# Design review: a minibinder against a halobacterial DUF4065 protein

The starting design is a 91-residue helical minibinder, and its target is a DUF4065 domain-containing protein from Halobacteria, possibly just one domain of it. All structures and binding effects here are computational predictions, with no experimental measurement behind them.

Target sequence: MHKRLIPLTLAFVGDENPIDGRTRLQKMVFVVQQELVNSGHLNENQLYEFFAYDYGPFSKELAEDIDQMIEARLLDEEEVEYDDDGNIKYLYNLEPDGRELVEQELTAKDVEKVVEKATQIKERFNGDLSLPEVIDEVYAEYPEYAENSVY

Starting binder sequence: GFKEMRKIIQNLAYFIRKTKIILDSEDPEDREFKIIVARHLIKKIKEILKETKEEIKKSKGFDKEYYIHSYDYFKRKLKKNKKLLKELKAQ

The predicted pose of the binder on its target:
Amino acid sequence: MHKRLIPLTLAFVGDENPIDGRTRLQKMVFVVQQELVNSGHLNENQLYEFFAYDYGPFSKELAEDIDQMIEARLLDEEEVEYDDDGNIKYLYNLEPDGRELVEQELTAKDVEKVVEKATQIKERFNGDLSLPEVIDEVYAEYPEYAENSVY
Amino acid sequence: GFKEMRKIIQNLAYFIRKTKIILDSEDPEDREFKIIVARHLIKKIKEILKETKEEIKKSKGFDKEYYIHSYDYFKRKLKKNKKLLKELKAQ
Repeated sequence: MHKRLIPLTLAFVGDENPIDGRTRLQKMVFVVQQELVNSGHLNENQLYEFFAYDYGPFSKELAEDIDQMIEARLLDEEEVEYDDDGNIKYLYNLEPDGRELVEQELTAKDVEKVVEKATQIKERFNGDLSLPEVIDEVYAEYPEYAENSVY
Repeated sequence: GFKEMRKIIQNLAYFIRKTKIILDSEDPEDREFKIIVARHLIKKIKEILKETKEEIKKSKGFDKEYYIHSYDYFKRKLKKNKKLLKELKAQ
């Protein structure tokens, strides 16, 4: 299983639940990786490297892979105006070809655990929690990633 | 009809071009993901070749010529992606 399947699977799971921003995406990939490593379902060499940044764990490699998968038309980045002040947010969904690619891979045994974890984490972090609450929960469980926090 | 099938052909040709950023990577860590993408492209190309071949039989004039050129294009892309997949799996 390739690490790029983690963000793609997060985009895949849930019914019409686009990922609400790059910060949530970063935190969700981080937590999925940590939990799968801790349960013995991923090796450490299959992971994005995360560093403690201003708002918790962040991976530059993941950010670059997201950009590349958008350019390759596997992911869609949608700009959405969310209030009357012209403030903008970004939503992430699979493109049709990206969805078919993920579906082709879903029958592999090593992907089943990624799907289960991605589903749980997306419901937790891409649902009712605000972004500050998501960051608070990540810091509570992984306090070493709060060391550079400006939050 | 012809307009709908032309759109399907154009979309797949566009997707093939856009995936080159992944398939042209020389990073050894990308090998497994390149296999995933190449396998997917081969599947899509085989599907369009079958449909395009049937449309050639049913078509005349400019539509037939369009489908013939599309068929030749996708045959070349199928051969290229199969070669790439074979090379990637041999590593």

Binder helix 1 lies along the target's helical Q68, E71 and A72 and the adjoining loop residues R73 and L74. Binder helix 2 runs from the target's N-terminus, around H2 and R4, to the helix bearing D97, E100, L101, Q104 and E105. Each variant is compared with the working design, meaning the best so far.

## Y14->D, F15->K, K18->E and F33->E

In the binder, Y14 rests on target R73, and F15 on R73, L74 and D97. K18 lies along target E71, A72 and R73, forming a salt bridge with E71, while F33 sits among H2, R4, L8 and L74.

Following these swaps, the binder is predicted to bind far more weakly, and the starting design stays. The variant cannot be placed on the target with confidence. Putting charges where phenylalanines cover target leucines is a plausible cause, though no swap can be blamed individually.

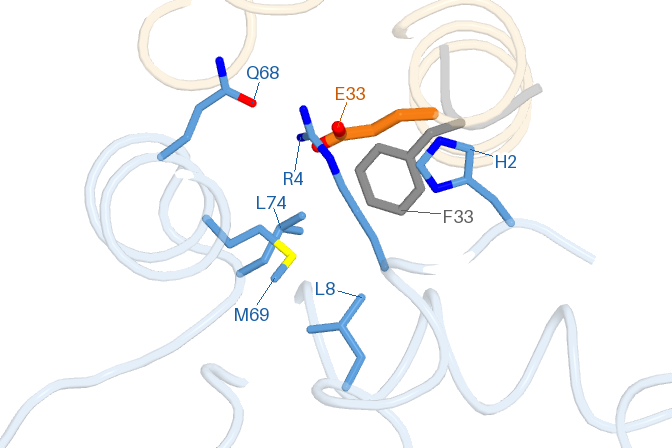
F33->E, overlaid on the earlier pose near target H2, R4, L8 and L74, with the old side chain gray, the new one orange and target residues blue. Only one of the repeated predictions is pictured each time, with dashes for its possible hydrogen bonds; the text goes by what most predictions agree on, which may be fewer bonds.

## T19->L

Binder T19, on helix 1, only grazes target A72. What is modeled is a leucine in its place, and it appears to impair binding, so the swap is dropped.

L19 reaches target L74, but binder K18 loses its salt bridge to E71. In this setting, the added nonpolar contact may not repay that loss.

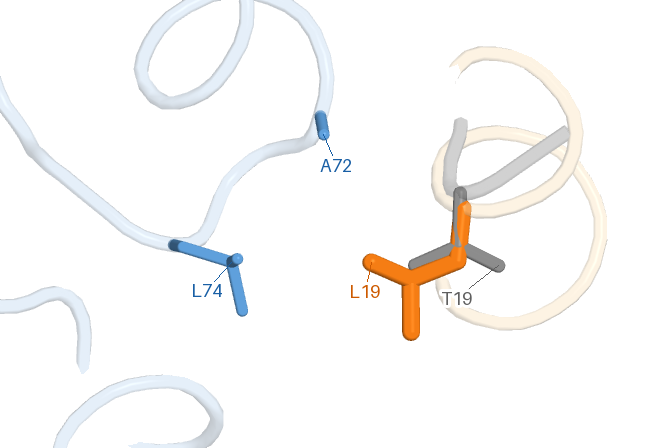
T19->L beside target A72 and L74.

## N11->D

Binder N11, on helix 1, has no lasting contact with the target. The N11->D variant probably binds about equally, according to the prediction, and is not kept. D11 finds no steady partner either, which would explain why its charge matters little.

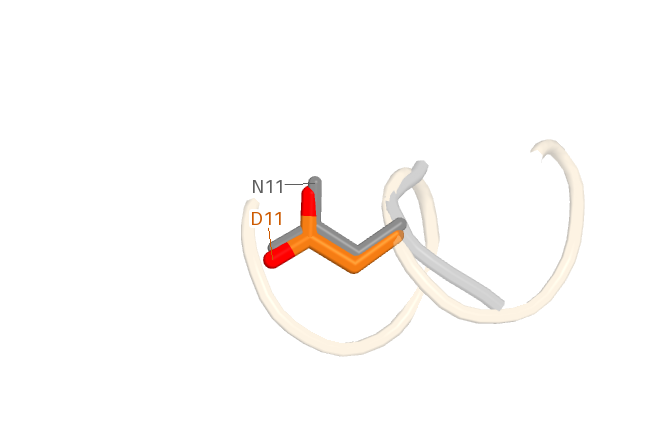
N11->D, with no target residue near enough to draw.

## H40->F

Binder H40, on helix 2, lies against target E100 and L101 and hydrogen-bonds to Q104. With the H40->F swap, predicted binding is enhanced, and this becomes the working design.

F40 gives up the hydrogen bond, keeps E100 and L101, and extends to D97. A nonpolar ring likely covers the leucine and the carbon stems of the neighboring acids better than histidine does.

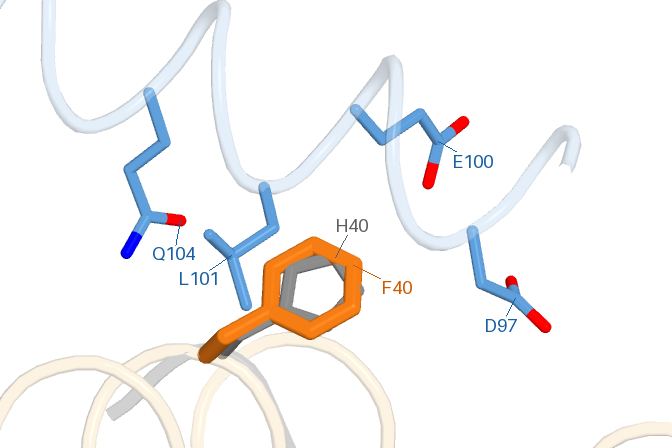
H40->F among target D97, E100, L101 and Q104.

## T19->L alongside F40

Binder T19 still just brushes target A72. Carrying T19->L, the binder is expected to attach far less firmly, and the working design is unchanged.

L19 again meets target L74 while the salt bridge from binder K18 to E71 disappears. F40 also loses its contact with target D97, so the bulkier residue may disturb how both helices sit.

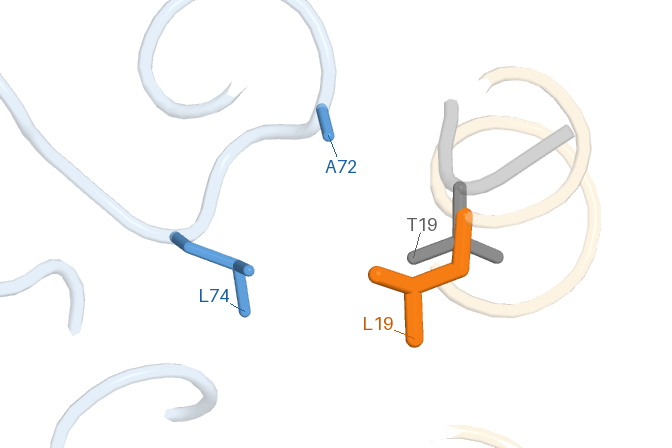
T19->L in the F40 design, with target A72 and L74.

## R6->K, Y14->D, T19->L and E29->D

On binder helix 1, R6 has no regular target contact, Y14 leans on target R73 and T19 skims A72. On helix 2, E29 makes a backbone hydrogen bond with target H2 and a salt bridge with K3, while lying near the like-charged E61.

It would seem that these swaps leave predicted affinity higher, and all are carried forward. D14 forms a salt bridge with target R73, and the unchanged binder N11 now hydrogen-bonds to R73, including through the backbone. L19 contacts L74, and K18 again loses its bridge to E71. D29 keeps the H2 bond and stays near E61 but no longer pairs with K3; K6 remains unengaged.

The polar network around R73 may outweigh the cost that L19 brings alone, but no swap is isolated as the cause.

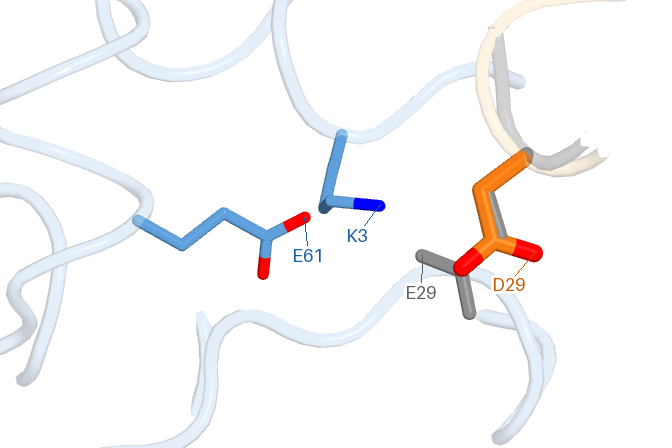
E29->D near target K3 and E61.

## N11->D alongside D14

Binder N11 now holds target R73 through hydrogen bonds. Following N11->D, the binder is computed to bind about as strongly as before, and the swap is not adopted.

D11 keeps the backbone bond and forms a salt bridge with R73, while binder K44 gains one with target D97. However, D11 also sits near D97, and that repulsion may offset the attractions.

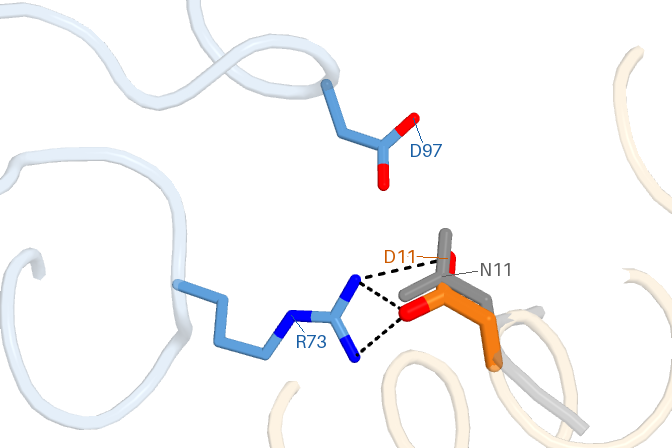
N11->D with target R73 and D97.

## E32->M, R39->Q and F40->Y

Along binder helix 2, E32 touches target H2, R39 pairs with E105 while lying near the like-charged K109, and F40 covers D97, E100 and L101. Modeled together, these swaps appear to impair binding, and they are set aside.

M32 adds contact with target M1, Y40 hydrogen-bonds to E100, and binder K43 gains a hydrogen bond to Q104. Against that, Q39 hardly reaches E105 and Y40 lets go of D97. The new contacts apparently fail to replace the salt bridge and the phenylalanine's fit.

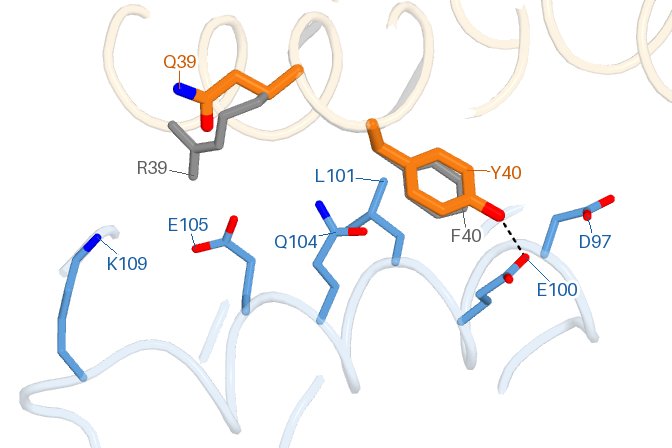
F40->Y and R39->Q facing target D97, E100, L101, Q104, E105 and K109.

## E32->D, I36->V and K44->M

Also on binder helix 2, E32 meets target H2, I36 sits against L101 and E105, and K44 forms a salt bridge with E100. The prediction is that this variant probably binds far worse, so it goes no further.

D32 and V36 keep their partners with shorter side chains, while M44 loses E100 and only grazes D97. Thinner packing and the missing charge pair could both contribute.

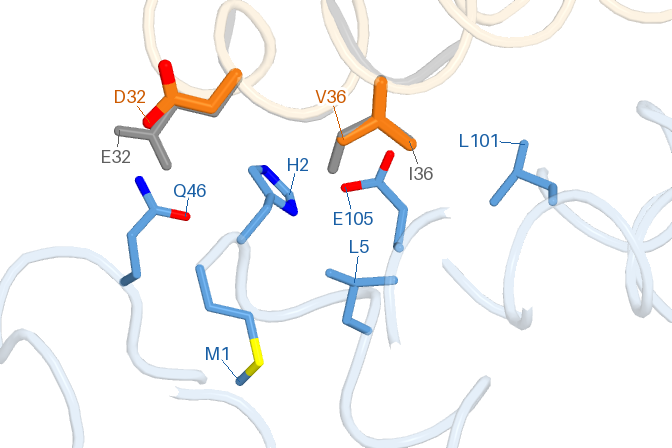
I36->V and E32->D, with target residues including H2, L101 and E105.

## N11->D, I48->V and F62->D

Binder N11 hydrogen-bonds to target R73, whereas I48 on helix 2 and F62 on helix 3 make no sustained target contact. For this combination, computed binding is enhanced, and it becomes the working design.

As before, D11 pairs with R73 while close to D97, and binder K44 gains its bridge to D97. V48 and D62 stay off the target. Since N11->D alone makes little difference, the contacts do not explain the gain; an effect on the binder's own fold is possible.

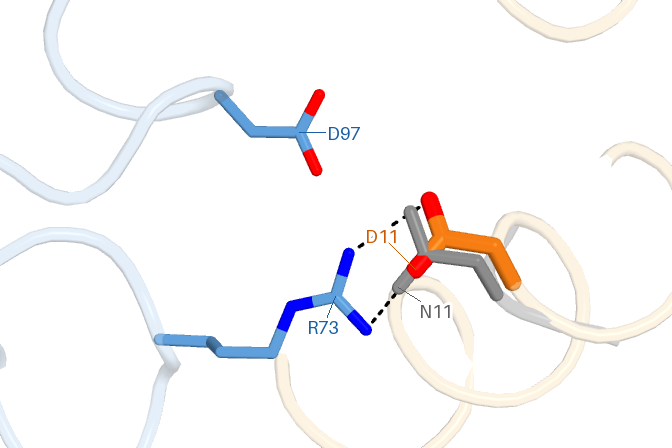
N11->D in this combination, beside target R73 and D97.

## A13->E, F15->L and V37->I

Binder A13 has no stable target contact, F15 lies across target R73, L74 and D97, and V37 on helix 2 lightly touches L101. Carrying these swaps, the binder is predicted to attach far less firmly, and none is retained.

L15 keeps only D97, E13 finds no partner, and I37 brushes L74 and L101. Binder D11 loses its hold on R73, while binder K18 and D27 come near the like-charged target R73 and E61, respectively. The F15 ring may seat helix 1 on the loop, though the accompanying swaps leave that uncertain.

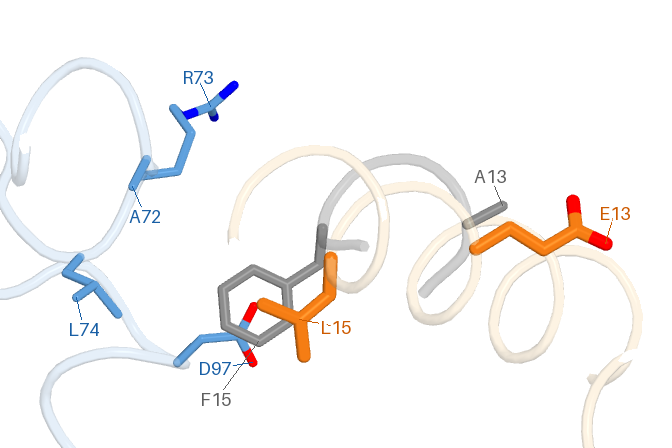
F15->L and A13->E near target A72, R73, L74 and D97.

## D11->N, K43->Q, E47->K and T52->I

Binder D11 pairs with target R73, close to D97. On helix 2, K43 skims target E100 and Q104, E47 lies near the like-charged E100, and T52 has no persistent contact.

These swaps would seem to leave modeled affinity about where it is, and the working design stands. N11 restores the neutral hydrogen bonding to R73, Q43 grazes Q104, and neither K47 nor I52 engages the target. Relieving the repulsions at D97 and E100 brings no evident net benefit, perhaps because the D11 salt bridge goes too.

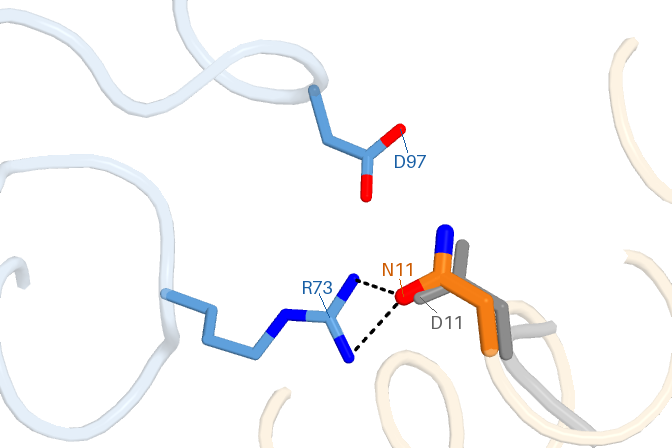
D11->N next to target R73 and D97.

## I36->A

Binder I36 sits midway along the helix 2 interface, against target L101 and E105. Following I36->A, the binder is expected to bind more weakly, so isoleucine stays.

A36 retains E105 and makes a backbone hydrogen bond with Q104, but loses L101. Elsewhere in the binder, F40 gains contact with target Q104, D27 approaches the like-charged E61, and E47 is no longer close to E100. Alanine is probably too small to cover L101, and the helix seems to shift.

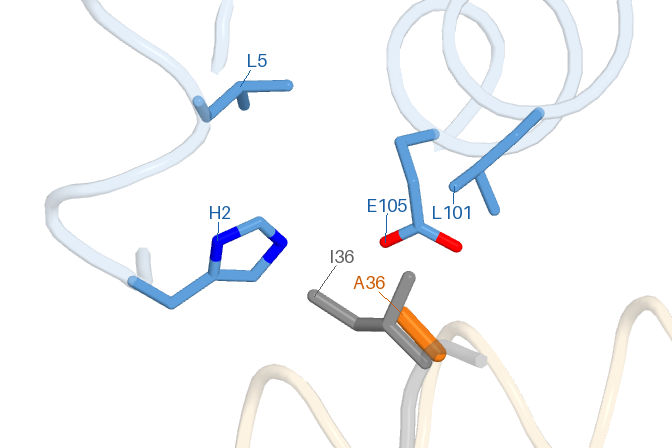
I36->A with target H2, L5, L101 and E105.

## D11->E, I21->T, D30->L and F33->M

Binder D11 and D30 form salt bridges with target R73 and R4, respectively. I21 rests on target Q68, E71 and A72, and F33 nestles among H2, R4, L8 and L74.

In the model, these swaps appear to impair binding severely, and they are discarded. No reliable pose emerges, so new contacts cannot be read. Altering anchors on both helices at once may be too much, but their shares cannot be separated.

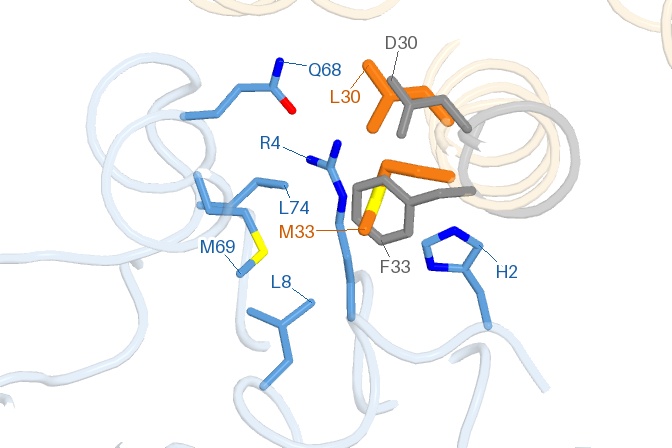
F33->M and D30->L, overlaid on the earlier pose near target H2, R4, L8 and L74.

## K3->E

Binder K3, at the start of helix 1, makes no consistent target contact. The K3->E variant is predicted to bind about equally, and it is not taken up. E3 is just as unengaged, so the charge reversal likely falls outside the interface.

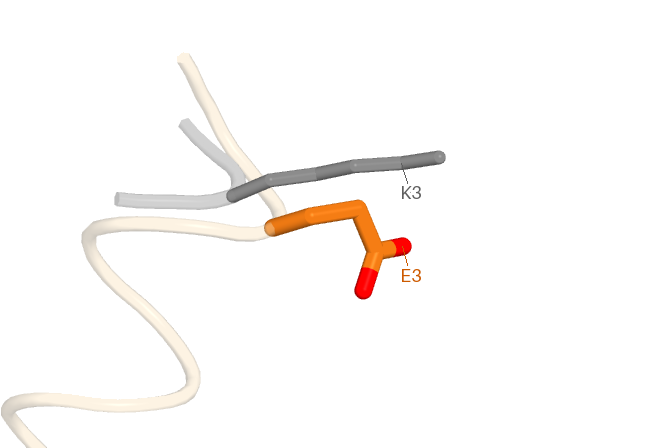
K3->E, with no target residue within drawing range.

## The resulting design and what the target wants

The best design overall carries R6->K, N11->D, Y14->D, T19->L, E29->D, H40->F, I48->V and F62->D. Its interface is confidently modeled, and its predicted binding is far better than the starting design's.

Final binder sequence: GFKEMKKIIQDLADFIRKLKIILDSEDPDDREFKIIVARFLIKKIKEVLKETKEEIKKSKGDDKEYYIHSYDYFKRKLKKNKKLLKELKAQ

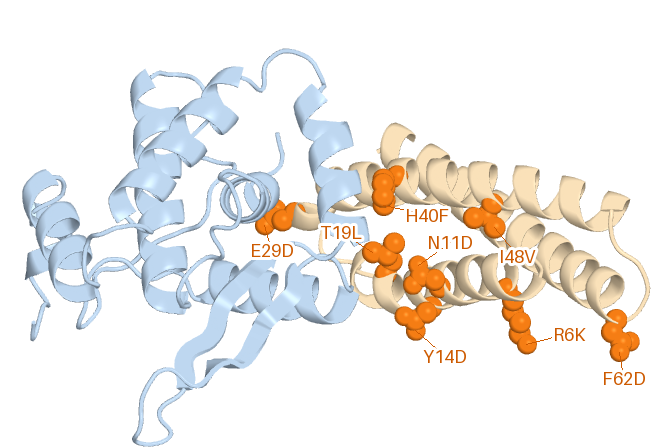
The final complex, with the target pale blue, the binder pale orange and side chains changed from the start as orange spheres.

The predictions favor nonpolar cover for the target's leucines. The clearest evidence is at target L101, where binder F40 outperforms histidine and I36 outperforms alanine. They also favor keeping F15 on target R73 and L74, F33 by L8 and L74, and I21 near Q68 and A72, although these are changed only in groups. The neighboring I22 is untested.

Around that core, the favored designs offer complementary polar groups: binder D14 and either asparagine or aspartate at position 11 for target R73, D30 for R4, R39 for E105, and K44 for D97 and E100. These preferences largely rest on combined swaps.

The predictions argue against shrinking the nonpolar anchors, replacing them with charges, or removing the salt bridges at binder R39 and K44. They also disfavor adding L19 on its own, since it appears in an improvement only alongside the swaps that bring the polar network around target R73.